Client: What chemical problem does this site pose?

Consultant: The target, a DUF4829 domain-containing protein from an unclassified Clostridium, presents strands and loops where aromatic rings lie among charges of both signs. A binder has to cover the rings while accommodating those charges. The structures and binding changes here all come from a computational model, and none is measured.

Client: The target sequence is MKKLISILISIFLLGNVIYYKHNINMCKDMNYAVNRFFTEGIFNKYKLYKIDSKNVYFSNGEISFLKISGISYNSPYREVTYRVLVKKDSKGIWKIERVYEDNAFEK

The starting nanobody, numbered sequentially along its chain, is QVQLVESGGGLVQPGGSLRLSCAASGFTSPPDLWGWYRQAPGKQRELVARFFGGIVSEYADSVKGRFTISGDNAKNTVYLQMNSLKPEDTAVYYCNAEYRDGGPYDEAYEYWGQGTQVTVSS

The first trial changes the binder's V56, in CDR2, to tyrosine. What does V56Y do?

Consultant: Predicted binding is weaker. The valine rests against target F65, while the tyrosine variant has no reliable pose. Its ring or hydroxyl may fit poorly in this setting.

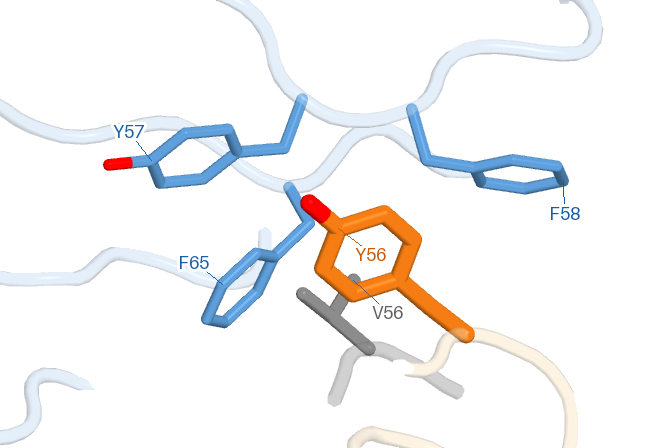
V56Y near target Y57, F58 and F65, with the old side chain gray, the new one orange and target residues blue. Dashes in these pictures mark polar contacts in a single prediction; only those that persist from model to model count as bonds in the text.

Client: What about R50S, also in CDR2?

Consultant: The modelled interface deteriorates. The arginine forms a salt bridge with target D102 and lies against F105. Serine has neither the charge nor the reach, which may explain why no dependable pose emerges.

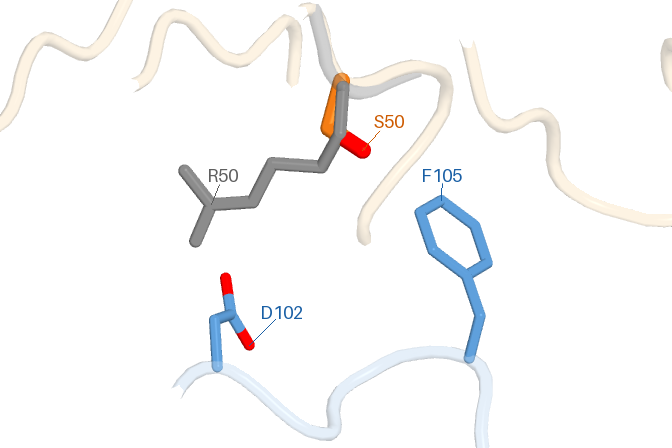
R50S overlaid on the earlier pose, beside target D102 and F105.

Client: And D32S in CDR1, combined with R50K, E58D and Y59D in CDR2?

Consultant: The calculation disfavors the set, and its placement is uncertain. In the running best, binder D32, R50 and E58 pair with target R98, D102 and R83 respectively, while Y59 grazes target F105. Lysine and aspartate preserve the charges at 50 and 58 but alter their geometry. No single change can be blamed.

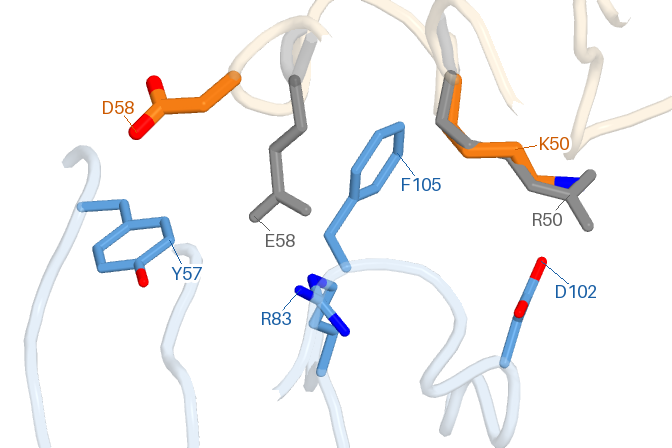
R50K and E58D overlaid on the earlier pose, near target R83, D102 and F105.

Client: How does E58K fare?

Consultant: Predicted affinity decreases. The glutamate touches target F105 and bridges to R83. The variant cannot be placed with confidence, but lysine would plausibly turn that attraction into repulsion.

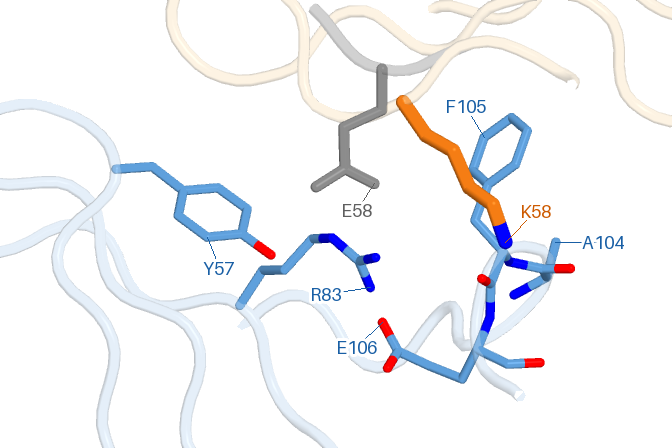
E58K overlaid on the earlier pose, near target R83 and F105.

Client: What happens with D32S alone?

Consultant: Predicted binding is essentially unchanged, so D32 stays. Serine gives up the packing and salt bridge with target R98 but keeps the backbone hydrogen bond to target Y100. That salt bridge therefore seems dispensable here.

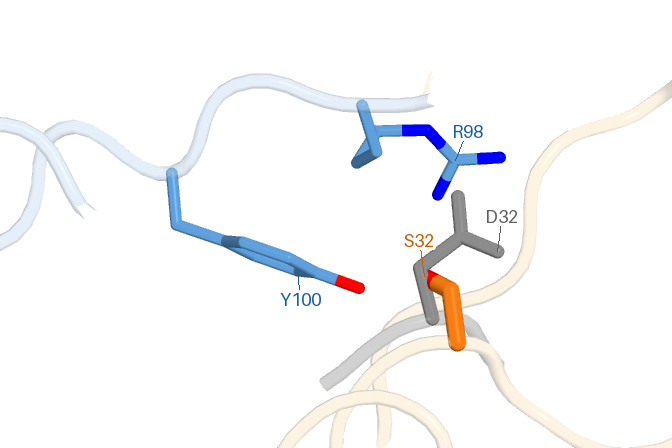
D32S beside target R98 and Y100.

Client: And Y59M?

Consultant: It is disfavored by the calculation, with no settled pose. The tyrosine only brushes target F105, so the contacts offer little explanation.

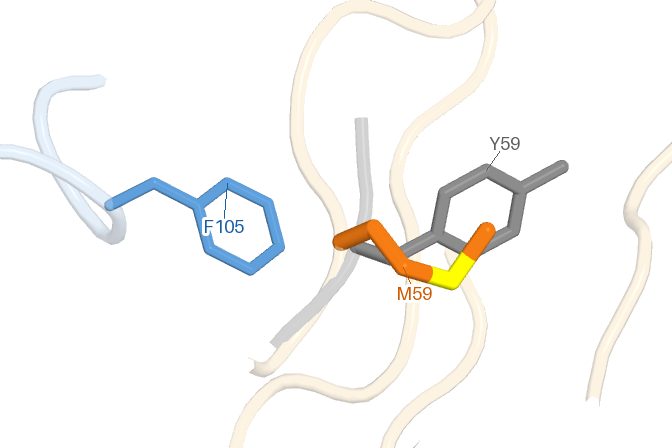
Y59M overlaid on the earlier pose, near target F105.

Client: What does R100Y do in CDR3?

Consultant: The modelled interface deteriorates. Binder R100 lies against target R98 and hydrogen-bonds to the backbone of V99, though it also sits near the like charge of K45. Tyrosine removes that charge but yields no trustworthy pose, perhaps because a rigid ring cannot follow arginine's path.

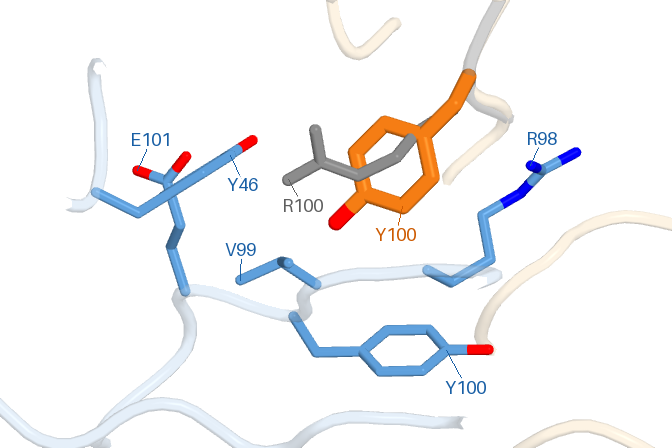
R100Y overlaid on the earlier pose, near target R98, V99 and Y100.

Client: Suppose D32Q, R50L, E58D and R100K come together?

Consultant: Predicted affinity decreases, and the binder's position is unresolved. Leucine cannot replace R50's salt bridge to target D102, and the other changes alter side chains that meet target R98, R83 and V99. Their separate effects are unknown.

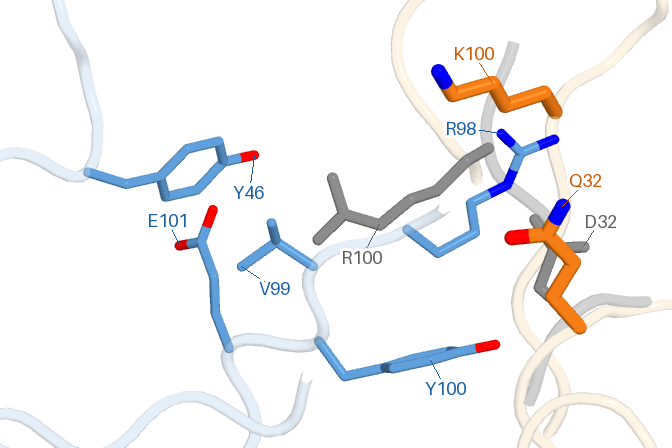
R100K and D32Q overlaid on the earlier pose, near target R98, V99 and Y100.

Client: How about D32Y?

Consultant: Predicted binding is weaker, and no clear pose forms. Since serine tolerates losing the bridge to target R98, the likelier trouble is a bulky ring beside the backbone hydrogen bond to target Y100.

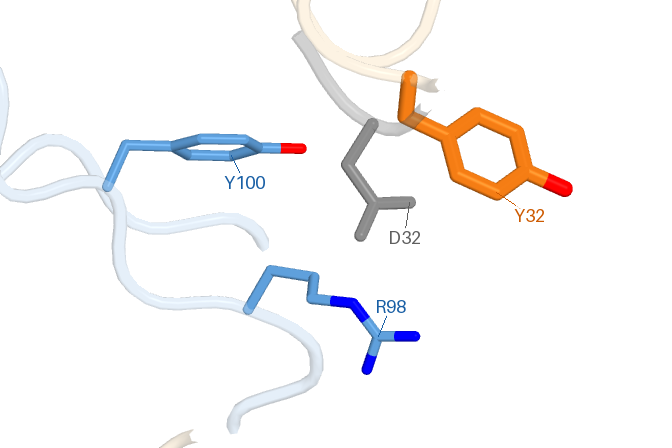
D32Y overlaid on the earlier pose, beside target R98 and Y100.

Client: And F52R, in CDR2?

Consultant: The calculation disfavors it. The phenylalanine nestles among target F65, R83 and Y100. Arginine, for which no firm pose appears, would sacrifice the aromatic packing and bring a positive charge near R83.

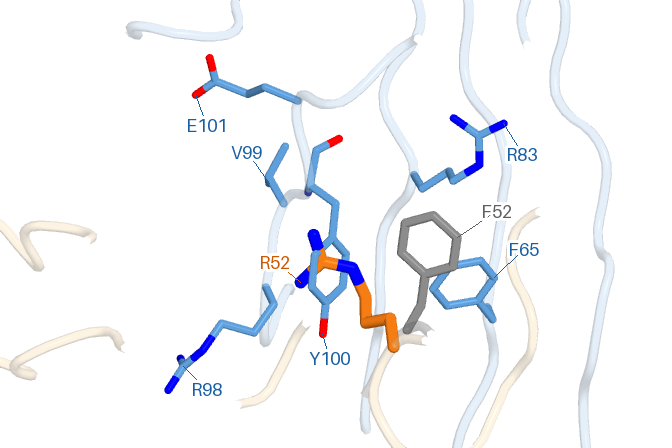
F52R overlaid on the earlier pose, among target F65, R83 and Y100.

Client: What comes of P104V, in CDR3?

Consultant: The modelled interface improves, making this the running best. Neither proline nor valine touches the target consistently, and binder R100 loses its hydrogen bond to target V99. The contacts do not explain the gain, though removing proline may let the loop settle differently.

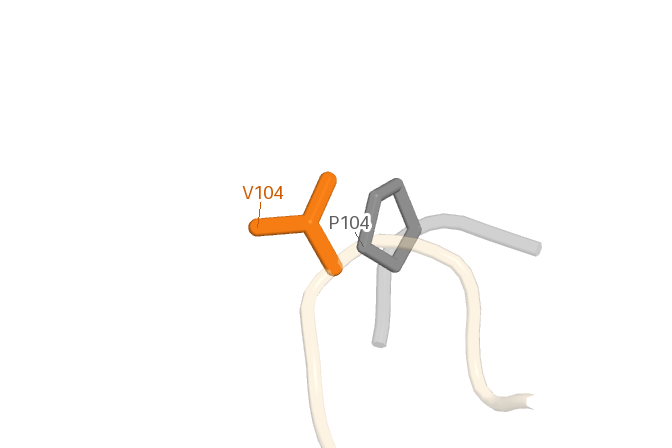
P104V, with no target residue close enough to be drawn.

Client: On that background, what about F52Y and V56F in CDR2, with D101R and E107D in CDR3?

Consultant: Predicted affinity increases, and all four carry forward. Binder Y52 keeps the old ring's packing and adds a hydrogen bond to target R83. F56 reaches target Y57 as well as F65, so a ring can fit there despite the V56Y result. D107 gains a salt bridge with target K45, while position 101 still makes no lasting contact.

Elsewhere, binder I55 now meets target L85, V104 meets target F37 and R98, and R100 is no longer close to target K45. Any of these could contribute, but no change is isolated.

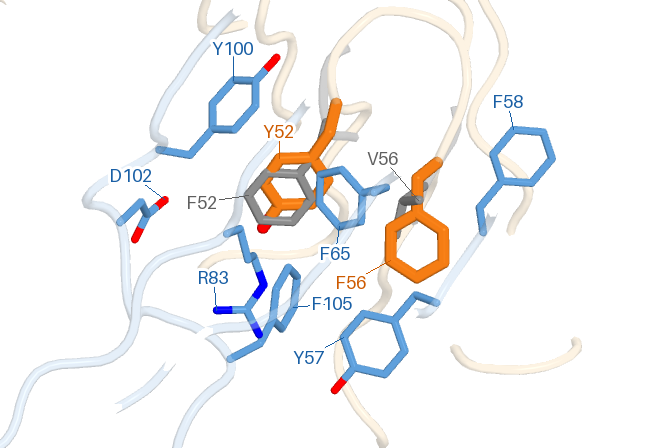
F52Y and V56F among target Y57, F65, R83 and Y100.

Client: What about D32R and L33G in CDR1, I55V in CDR2 and Y105P in CDR3?

Consultant: Predicted binding is much weaker, and the pose shifts. R32 pairs with target E97 but faces the like charge of R98, formerly its partner. Glycine loses L33's contact with target Y100, and valine only skims the patch where I55 meets target F58, I63 and L85.

Binder Y105 lies against target F37, N44 and Y46, with a backbone hydrogen bond to K45, whereas proline touches just F37 and I96. Some new contacts form, but binder Y52 leaves target R83 and G53 loses its hydrogen bond to target Y100. The cumulative loss of packing probably matters.

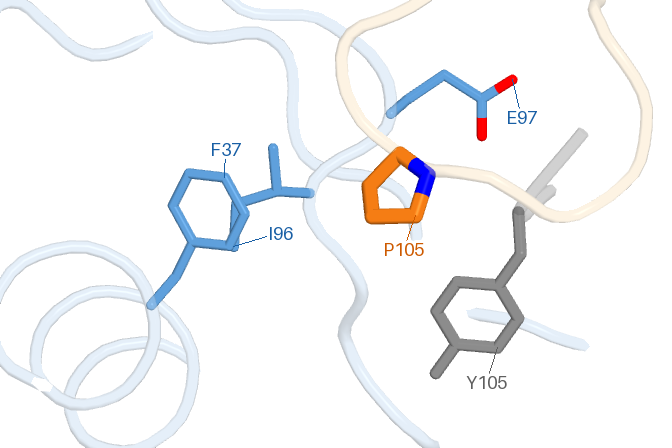
Y105P near target F37, I96 and E97, with the old binder laid onto the new pose.

Client: And S57A, in CDR2?

Consultant: It is favored by the calculation and joins the running best. Neither side chain keeps contact with the target, so any reason is presumably indirect, such as steadying the neighboring F56 and E58.

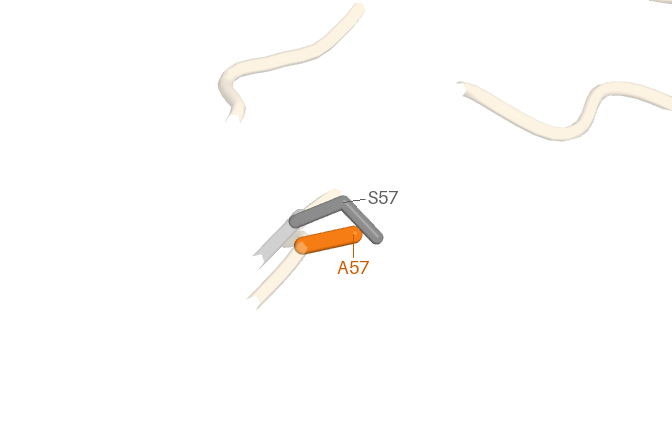
S57A, with no target residue close enough to be drawn.

Client: What does Y52N do?

Consultant: Predicted affinity decreases sharply, leaving no reliable pose. Asparagine can form hydrogen bonds but cannot cover target F65, R83 and Y100 as tyrosine does. Together with F52R, this suggests that the ring is what counts.

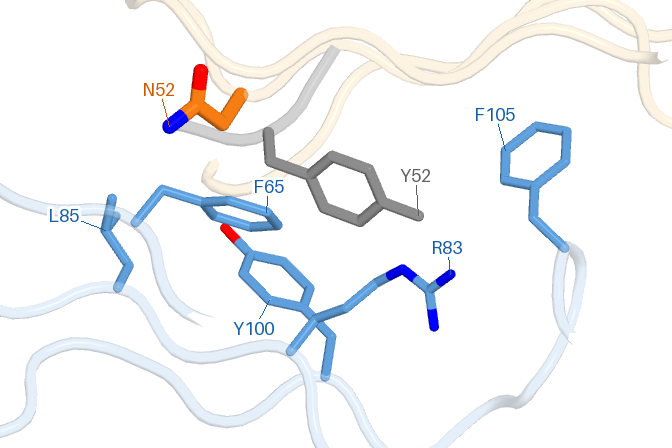
Y52N overlaid on the earlier pose, among target F65, R83 and Y100.

Client: And R50W, I55E, F56I and Y59I, all in CDR2?

Consultant: The modelled interface deteriorates greatly, and the placement is again uncertain. Tryptophan cannot form the salt bridge to target D102, and glutamate would put a charge against nonpolar F58, I63 and L85. The isoleucines replace one ring lying on target Y57 and F65 and another grazing F105. The blame cannot be divided among them.

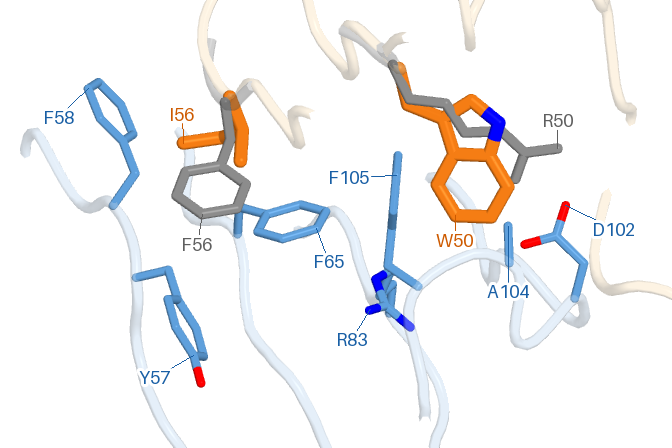
R50W and F56I overlaid on the earlier pose, near target Y57, F65, D102 and F105.

Client: Which design is best overall?

Consultant: The one carrying F52Y, V56F, S57A, D101R, P104V and E107D. Its predicted binding is far stronger than the start's, with moderate confidence in the modelled interface. Its sequence is QVQLVESGGGLVQPGGSLRLSCAASGFTSPPDLWGWYRQAPGKQRELVARFYGGIFAEYADSVKGRFTISGDNAKNTVYLQMNSLKPEDTAVYYCNAEYRRGGVYDDAYEYWGQGTQVTVSS

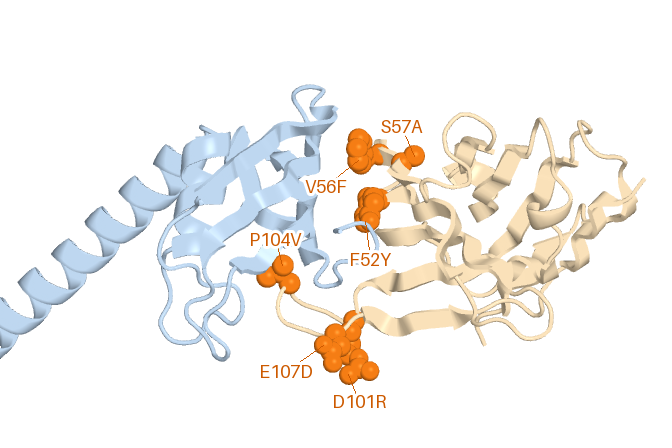
The final complex, with the target pale blue, the binder pale orange and the changed side chains as orange spheres.

Client: So what does this target want from a binder?

Consultant: The predictions favor an aromatic ring at binder position 52, among target F65, R83 and Y100. They also favor arginine at 50 for target D102, glutamate at 58 for target R83 and K67, and arginine over tyrosine at 100, which ends up paired with target E97.

Nonpolar packing surrounds these, with binder L33 on target Y100, L47 on A104 and F105, I55 on F58, I63 and L85, and F56 on Y57 and F65. In CDR3, V104 and Y105 cover target F37, and Y105 also hydrogen-bonds to N44 and K45. Support for L33, I55, F56 and Y105 comes from contacts and combined changes, and L47 is untested.

The calculation prefers alanine at 57, valine at 104 and tyrosine at 59, for reasons the contacts leave unclear, and accepts aspartate or serine at 32. It argues against removing the ring at 52, losing the charge at 50, reversing it at 58, or placing tyrosine at 32 or, in the starting design, at 56.